The target was a SpoIIAA-like protein from Pontibacter.

Target sequence: MIIPNKFLKLDYNPTKDILLVDWPNMHSYTLPEVTYIINEVVETVRSYDIKRILTDTRQSKVTVPMEEYAGIINNLALQLASTRLQKFAKLKTPDPDRETISSNAAALVVGSIMYRSFESMEEAIEWLVES

Starting antibody Fv, with heavy chain (HC) and light chain (LC) each numbered sequentially: VH: EVQLVQSGPELKKPGASVKVSCKASGYTFTDYAINWVRQAPGQGLEWMGWILTKNGMQTYADDFKGRFVFSLDTSVSTAYLQISSLKAEDTAVYYCERDVLHDNWGQGTLVTVSS VL: DIQVTQSPSSLSASVGDRVTITCITSTDRTLWFNWYQQKPGKVPKLLISGASKLKPGVPSRFSGSGSGTDFTLTISSLQPEDVATYYCLQESLYILTFGQGTKVEIK

Backbone model:
């Protein structure tokens, strides 16, 4: 099912309870725009009581300074921890700094949300649906 | 061991109804959706739809909206397929299979509709 | 509507031949993808899970590859017991779609 959103492609699979987040290329976006888009993900998870996320960052680019981006990603993790989200899978970006930022953010919410990064969609799905 | 055991073959006349059962064991029934799949004689596999065992929400493929109804009895870990107003073209093997990775199938139930 | 085009619809090959079966999907949003073998009067048997993961007990001559829209099942050295019809299954969003099937025979 497609969940309507102005900025994101949000595909929900009810039989797996997975929200697919298709991350746009944000190389021209400002810090407030990136923050707004990230907050839309949190609102969707809360409104639909979603337990699992798969996000694809493989083609996304961000021009926001990495220190500010890290602050946004840390806040995303903390907001998601206030929902009933259980698992968060990410398809790796080629940018090692962004991968490190994601891992550091996941460490803030250990015990609330399980996080893993994957090379392939199929490995991510298999992990997400494991009991 | 995960098992899906379906009811036996059915021979019906046109216009009758049939109810195929799919009894699950070896796992928590309400954790996994059940898909239904049709295979007419000599033909390929057709997805009919699924039912969520946790709340009864269901979806049908376009060709199966109408006479085909999915249901559950969670007290006996069983999913059902009911077909009403049977037609000769409903002659097929009907499979149930457990969602998530689609790796557990029932043995199939042959429904034969003939005058 | 999501379409899965499986080819060829049938093939005939000799024992020891390399056999390739393809499924092409109308969407690049594949969540899950399986390959099944079906012999007459039998339930479909899962061979390949998640595009490339060989199920336990399946001979190593079977392999799967692909992602996105293009998926391939390969039998590296066809054996007499491999005579069957093969199906792919694609899952996207909440819809399952089977390929039309490929009947494999020995010459």
């Amino acid at each position: 099912m497609i969940i309507p959103n102005k900025f994101l492609k949000l595909d929900y699979n009810p039989t797996k309870d997975i929200l697919l987040v298709d991350w746009p290329n944000m190389h021209s976006y400002t810090l407030p725009e990136v923050t707004y888009i990230i907050n839309e993900v949190v609102e969707t998870v809360r409104s639909y009581d979603i337990k699992r996320i798969l996000t694809d960052t493989r083609q996304s680019k961000v021009t926001v300074p990495m220190e500010e981006y890290a602050g946004i990603i840390n806040n995303l993790a903390l907001q998601l921890a206030s929902t009933r989200l259980q698992k968060f899978a990410k398809l790796k970006t080629p940018d090692p700094d962004r991968e490190t930022i994601s891992s550091n953010a996941a460490a803030l919410v250990v015990g609330s949300i399980m996080y893993r990064s994957f090379e392939s969609m199929e490995e991510a799905i298999e992990w997400l649906v494991e009991s | 061991e995960v098992q899906l055991v379906q009811s036996g073959p059915e021979l019906k006349k046109p216009g009758a109804s049939v109810k195929v059962s799919c009894k699950a064991s070896g796992y928590t029934f309400t954790d996994y959706a059940i898909n239904w799949v049709r295979q007419a004689p000599g033909q390929g596999l057709e997805w009919m739809g699924w039912i969520l065992t946790k709340n009864g929400m269901q979806t049908y493929a376009d060709d199966f909206k109408g006479r085909f109804v999915f249901s559950l009895d969670t007290s006996v870990s069983t999913a059902y397929l009911q077909i009403s107003s049977l037609k000769a073209e409903d002659t097929a093997v009907y499979y149930c299979e457990r969602d998530v990775l689609h790796d557990n199938w029932g043995q199939g139930t042959l429904v034969t509709v003939s005058s | 509507d999501i379409q899965v085009t499986q080819s060829p619809s049938s093939l005939s090959a000799s024992v020891g031949d390399r056999v390739t079966i393809t499924c092409i999907t109308s969407t690049d949003r594949t969540l899950w993808f399986n390959w099944y073998q079906q012999k007459p009067g039998k339930v479909p048997k899962l061979l390949i899970s998640g595009a490339s993961k060989l199920k336990p007990g399946v001979p190593s001559r079977f392999s799967g590859s692909g992602s996105g829209t293009d998926f391939t099942l390969t039998i590296s050295s066809l054996q007499p017991e491999d005579v069957a019809t093969y199906y792919c299954l694609q899952e996207s969003l909440y819809i399952l779609t089977f390929g039309q099937g490929t009947k494999v025979e020995i010459k």

All structures and effects on binding here were computed predictions, and none was measured.

Round 1 introduced HC Ala33Met into the starting design, and predicted binding was reduced. HC Ala33, in CDR-H1, had rested against target Thr15, a loop residue also contacted by HC Trp50, HC Leu52 and HC Asp99. The mutant could not be placed reliably on the target, so its contacts were unknown. A long methionine may not have fitted in such a crowded spot. The starting design remained the template.

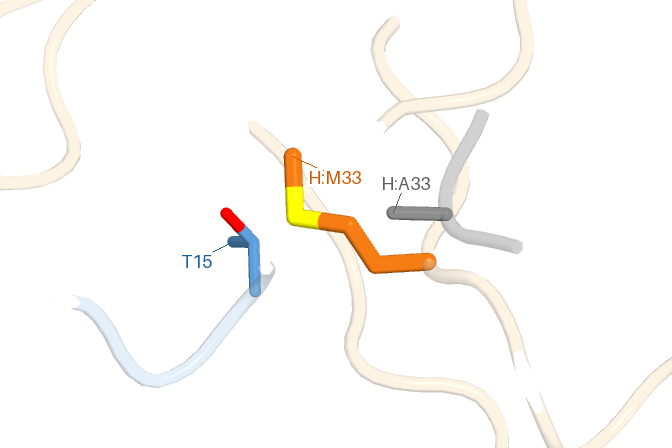
HC Ala33Met beside target Thr15, with the old side chain in gray, the new one in orange and the target in blue. Only one of the repeated predictions is pictured each time, with dashes for its possible hydrogen bonds; only those that persist from model to model count as bonds in the text.

Round 2 combined LC Lys53Thr with LC Tyr94Val, and the pair came out behind in the prediction. In the template, LC Lys53 in CDR-L2 formed a salt bridge with target Glu126, while LC Tyr94 in CDR-L3 lay against target Met1. Threonine carries no charge to pair with a glutamate, and valine offers much less surface than an aromatic ring. Either loss could have mattered, but the mutant's binding mode was uncertain and neither mutation was tried alone. Both were dropped.

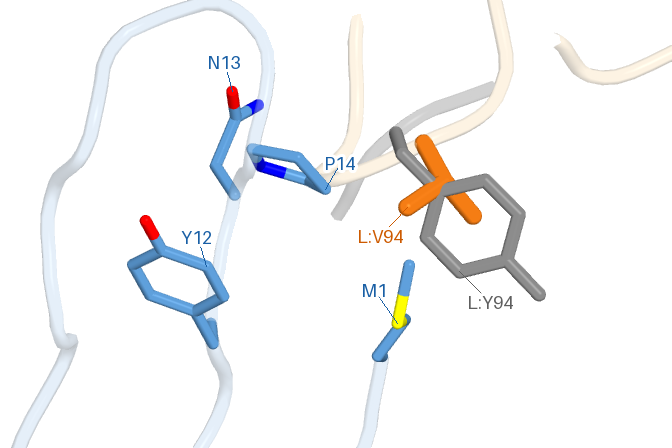
LC Tyr94Val, overlaid on the template's pose, with target Met1, Tyr12, Asn13 and Pro14.

HC Asp103Glu and LC Ser92Tyr, made together in round 3, greatly improved predicted binding. HC position 103, in CDR-H3, had no consistent contact with the target as either aspartate or glutamate. LC Ser92, in CDR-L3, had none either, and the tyrosine only grazed target Lys9. Nearby, LC Arg29 came to lie against target Lys9, and LC Leu93 against target Ile2. The larger ring may have helped settle the neighboring LC loops, but these modest changes did not fully explain so large a gain, and neither mutation could be credited separately. The double mutant became the template.

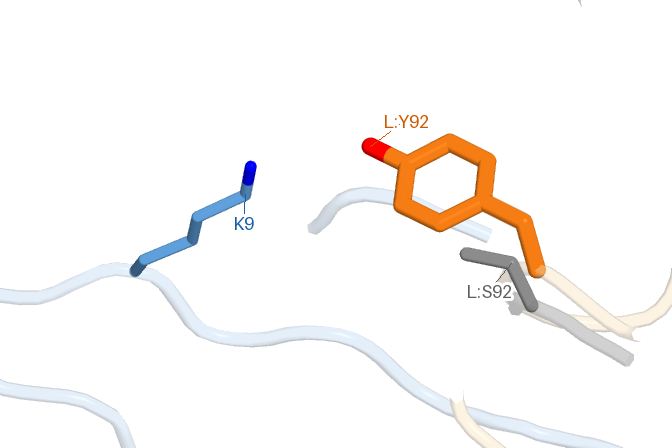
LC Ser92Tyr next to target Lys9.

In round 4, LC Trp32Gly with LC Lys55Arg fell far behind the template in the prediction. LC Trp32, in CDR-L1, had spread its indole ring across target Glu122, Ile125 and Glu126 on the face of a helix. Glycine removes that whole surface and makes a loop more flexible. LC Lys55, in CDR-L2, had made no lasting contact, and arginine preserves its charge. The missing tryptophan was therefore the likelier cause, although the pair was not separated and no dependable complex emerged. The template was kept.

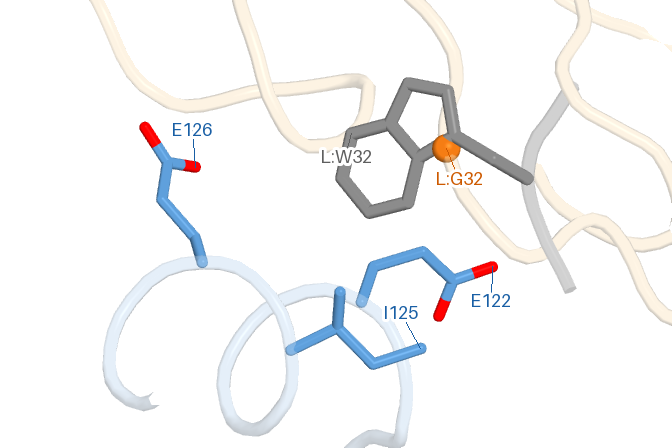
LC Trp32Gly facing target Glu122, Ile125 and Glu126.

Round 5 tested HC Trp50Ser, which was predicted to weaken binding sharply. The tryptophan, in CDR-H2, had covered target Pro14 and Thr15. Aromatic faces pair well with proline rings and can also bury a threonine's methyl group, whereas a small polar serine can do little of either. The mutant's position on the target was unresolved, but losing this platform for the target loop was a plausible cause. HC Trp50 stayed.

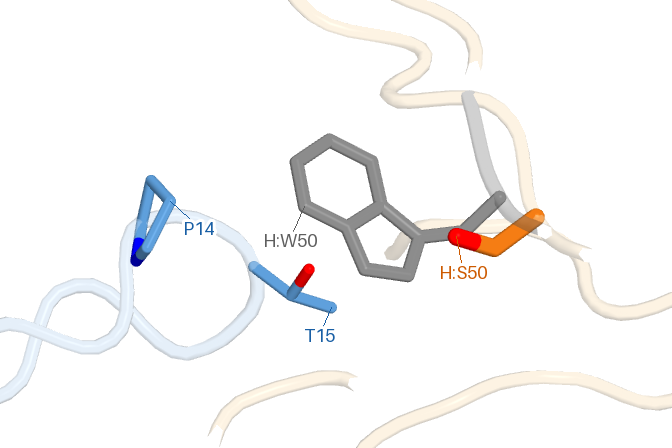
HC Trp50Ser with target Pro14 and Thr15.

With HC Leu101Lys in round 6, predicted binding was greatly reduced. The leucine, in CDR-H3, had made a hydrophobic contact with target Val129. The lysine instead lay against target Glu126 and formed a salt bridge with it. HC Val100 also gained contact with target Lys16, while LC Arg29 lost its packing against target Lys9. An exposed ion pair apparently did not make up for the lost nonpolar fit, perhaps because LC Lys53 already supplied a partner for that glutamate. The mutation was discarded.

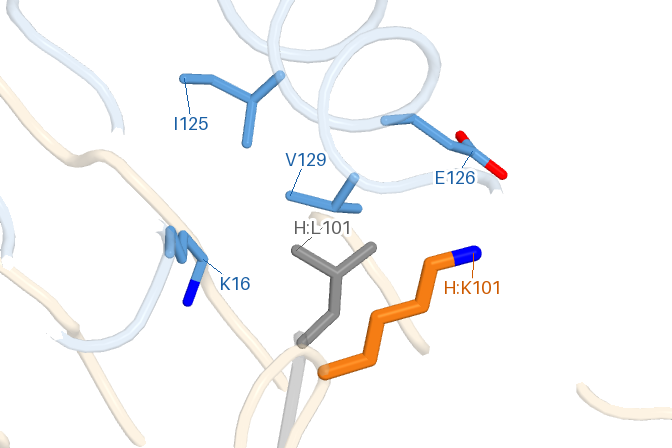
HC Leu101Lys among target Lys16, Ile125, Glu126 and Val129.

Round 7 paired HC Leu101Val with LC Glu91Trp and came out far behind in the prediction. Valine is hydrophobic but shorter than leucine, so it may have fallen short of target Val129. LC Glu91, in CDR-L3, had formed a salt bridge with target Lys16, and tryptophan replaced that charge with a bulky neutral ring. With two mutations and no trustworthy model of the complex, the loss could not be assigned to either one. Neither was carried forward.

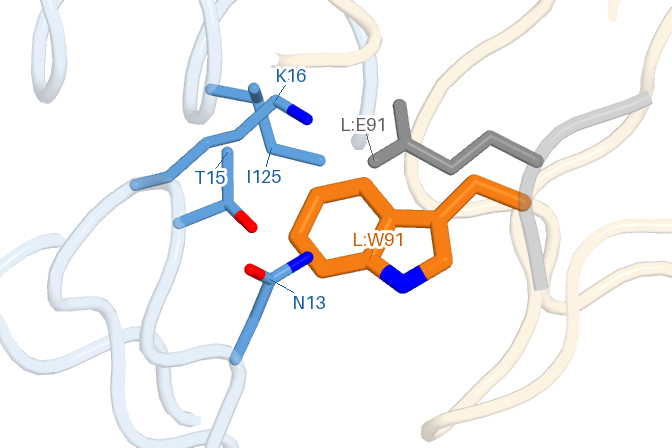
LC Glu91Trp near target Asn13, Thr15, Lys16 and Ile125.

HC Leu52Phe, in round 8, was predicted to weaken binding by a wide margin. HC Leu52 had sat in CDR-H2 against target Pro14 and Thr15, sharing them with HC Trp50. Phenylalanine is also nonpolar, but its ring is larger and more rigid and may have crowded the target loop. This remained an inference, since the prediction did not settle on a bound arrangement. The template retained its leucine.

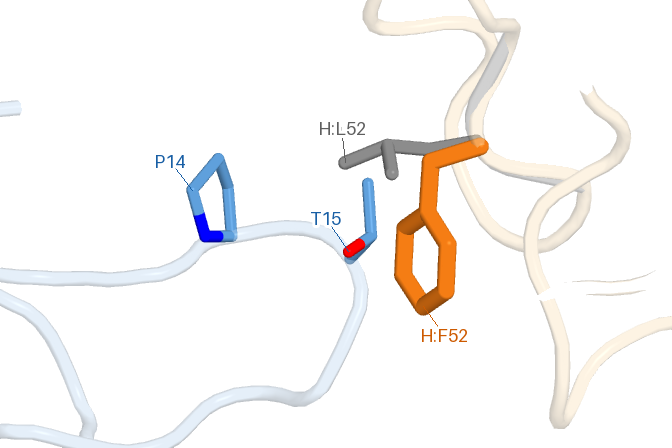
HC Leu52Phe, superimposed on the template's pose, with target Pro14 and Thr15.

Round 9 tried HC Leu101Trp, and predicted binding dropped steeply. The leucine's contact with target Val129 could not be compared with any new one, because the mutant's placement was unreliable. Tryptophan may simply have been too bulky. Together with the lysine and, less directly, the valine, it suggested that this site preferred a nonpolar side chain of about leucine's size and shape. The template was unchanged.

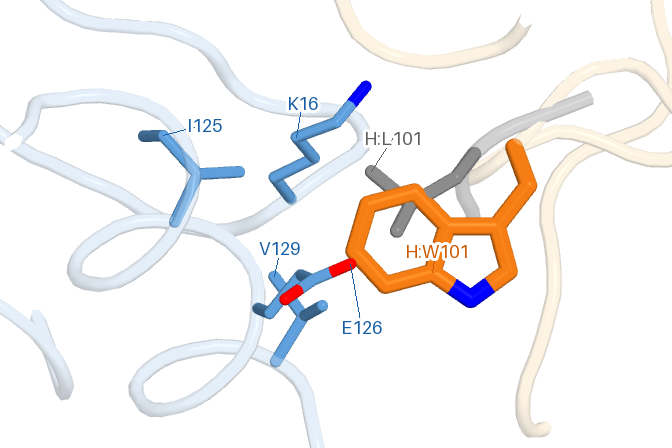
HC Leu101Trp with target Lys16, Ile125, Glu126 and Val129.

In round 10, LC Leu31Met came out behind in the prediction. LC Leu31, in CDR-L1, had nestled among target Asn13, Lys16, Leu20 and Ile125. Methionine kept these contacts and also reached target Ile18, but LC Trp32 lost contact with target Glu126, and LC Leu93 with target Ile2. The flexible chain may have been more costly to hold in place, or may have unsettled its neighbors. Its added reach was not enough, and it was not adopted.

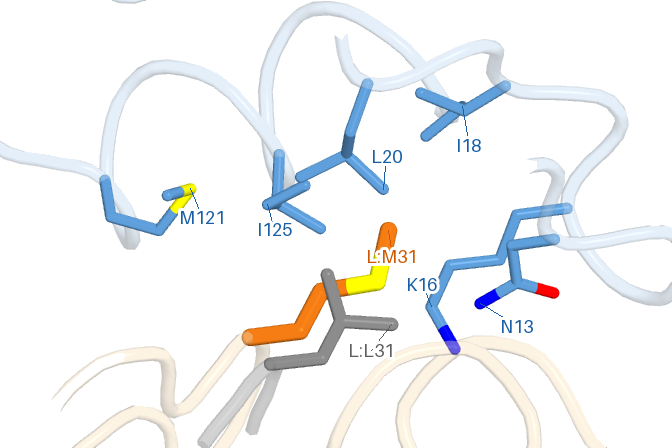
LC Leu31Met surrounded by target Asn13, Lys16, Ile18, Leu20, Met121 and Ile125.

Round 11 made LC Leu31Phe, and predicted binding was improved. The ring kept the leucine's contacts with target Lys16, Leu20 and Ile125, gave up target Asn13 and reached target Ile18. HC Leu101 also came to touch target Glu126, while LC Leu93 again lost target Ile2. Since methionine had reached target Ile18 too, that contact alone could not explain the gain. More likely, a rigid, flat ring filled this largely hydrophobic hollow better, and did so while LC Trp32 kept its contacts. This design became the template.

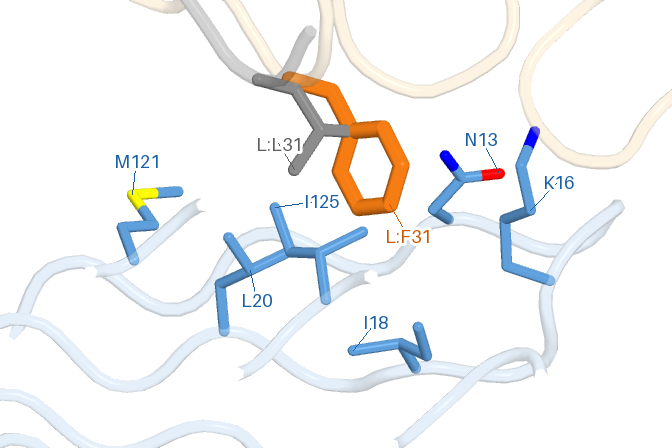
LC Leu31Phe amid target Asn13, Lys16, Ile18, Leu20, Met121 and Ile125.

LC Leu93Ser, in round 12, was predicted to strengthen binding. The leucine, in CDR-L3, had leaned on target Met1 and Asp11, with its backbone hydrogen-bonded to target Asn13. Serine kept that backbone bond and added hydrogen bonds to target Asp11 and to the backbone of target Met1. A small hydroxyl probably suited these polar groups better than a hydrocarbon side chain.

The surrounding contacts shifted too. LC Arg29 traded its salt bridge with target Asp11 for one with target Asp22 and gained contact with target Leu20, which LC Phe31 lost. LC Asp28 formed a salt bridge with target Lys9. The serine was carried into the template.

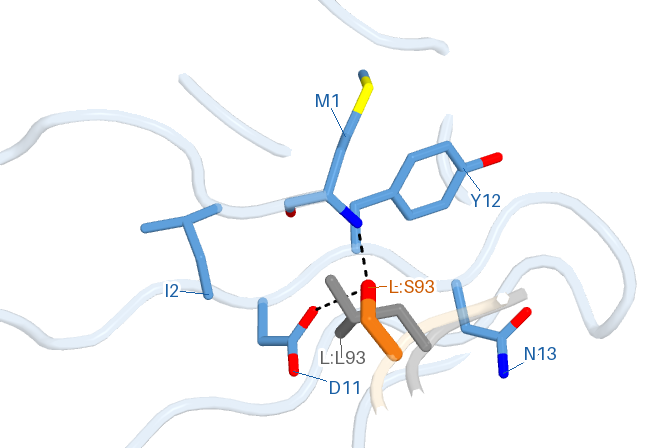
LC Leu93Ser with target Met1, Ile2, Asp11, Tyr12 and Asn13.

Round 13 tested HC Leu52Ile, and predicted binding was essentially unchanged. In this template the leucine touched only target Thr15, whereas isoleucine touched target Pro14 as well. HC Lys54, however, lost its salt bridge with target Asp17, and the two effects may have canceled. Set beside the phenylalanine result, this suggested that the position tolerated a different branching pattern more readily than an aromatic ring. The template stayed as it was.

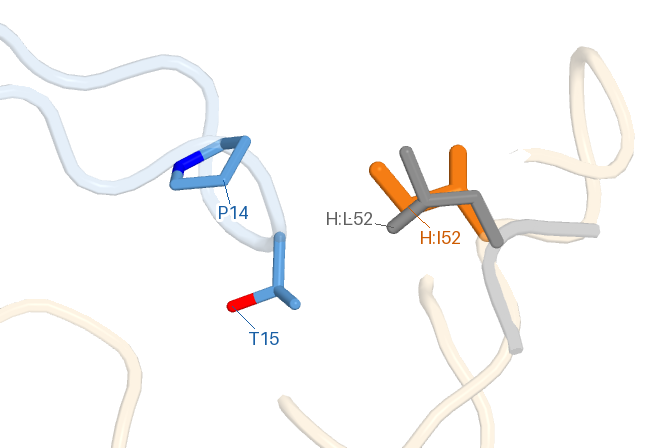
HC Leu52Ile beside target Pro14 and Thr15.

In round 14, HC Met57Glu together with LC Trp32Met greatly reduced predicted binding. HC position 57, in CDR-H2, did not engage the target consistently before or after. At LC position 32, methionine held on to target Ile125 but lost the tryptophan's contacts with target Glu122 and Glu126. HC Lys54 also lost its salt bridge with target Asp17, and new contacts from HC Val100 to target Lys16 and from LC Lys53 to target Glu126 did not compensate. As in round 4, the result pointed toward a need for the broad indole, though an indirect effect of the added charge could not be excluded. Both mutations were dropped.

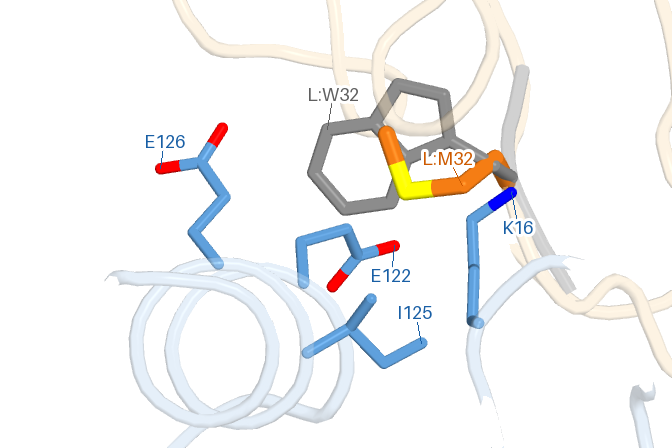
LC Trp32Met with target Lys16, Glu122, Ile125 and Glu126.

Round 15 introduced HC Tyr32Leu, which came out about level with the template in the prediction. The tyrosine, in CDR-H1, had hydrogen-bonded to the target's C-terminal Ser131. Leucine could not make that bond and instead rested against target Lys16. Either the exchange was roughly even or neither contact contributed much. The tyrosine was retained.

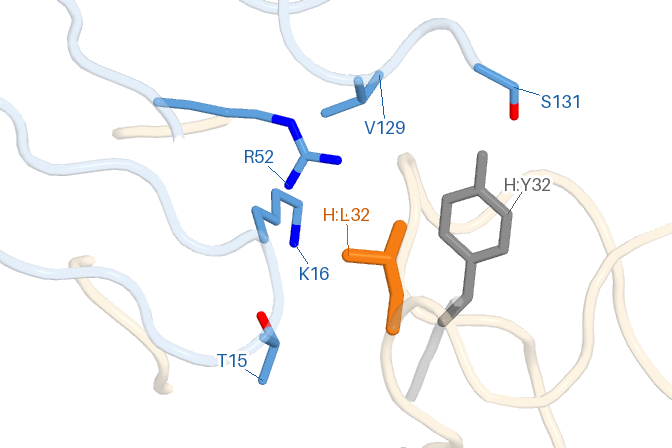
HC Tyr32Leu near target Thr15, Lys16, Arg52, Val129 and Ser131.

The best design overall was the round 12 template, carrying HC Asp103Glu, LC Leu31Phe, LC Ser92Tyr and LC Leu93Ser. It came out far ahead of the starting design in the prediction, and its interface was modelled with confidence.

Final sequence: VH: EVQLVQSGPELKKPGASVKVSCKASGYTFTDYAINWVRQAPGQGLEWMGWILTKNGMQTYADDFKGRFVFSLDTSVSTAYLQISSLKAEDTAVYYCERDVLHENWGQGTLVTVSS VL: DIQVTQSPSSLSASVGDRVTITCITSTDRTFWFNWYQQKPGKVPKLLISGASKLKPGVPSRFSGSGSGTDFTLTISSLQPEDVATYYCLQEYSYILTFGQGTKVEIK

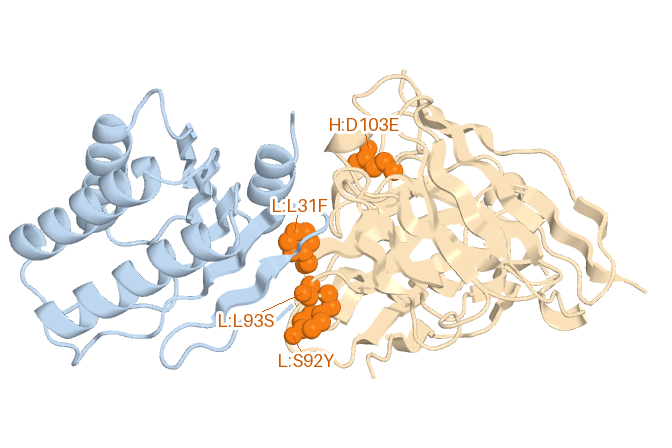
The whole final complex, with the target in pale blue, the binder in pale orange and the side chains that differ from the start as orange spheres.

The predictions favored a binder that enclosed the target's Pro14–Lys16 loop while covering the adjacent helix. Around target Pro14 and Thr15, that meant a broad aromatic at HC 50, a small residue at HC 33, and leucine or isoleucine at HC 52. Along the helix, they favored leucine at HC 101 against target Val129 and probably tryptophan at LC 32 across target Glu122, Ile125 and Glu126. Phenylalanine was preferred at LC 31, among target Lys16, Ile18 and Ile125, and serine at LC 93, beside target Met1 and Asp11. LC Tyr92 and HC Glu103 were supported only as a pair.

Complementary charges completed the modelled interface, though none was tested alone: HC Asp99 and LC Glu91 met target Lys16, LC Asp28 met target Lys9, and HC Lys54, LC Arg29 and LC Lys53 met target Asp17, Asp22 and Glu126, respectively. The predictions argued against adding bulk at HC 33, 52 or 101, shrinking the interface tryptophans, placing a flexible methionine at LC 31, and trading the hydrophobic contact with target Val129 for a salt bridge.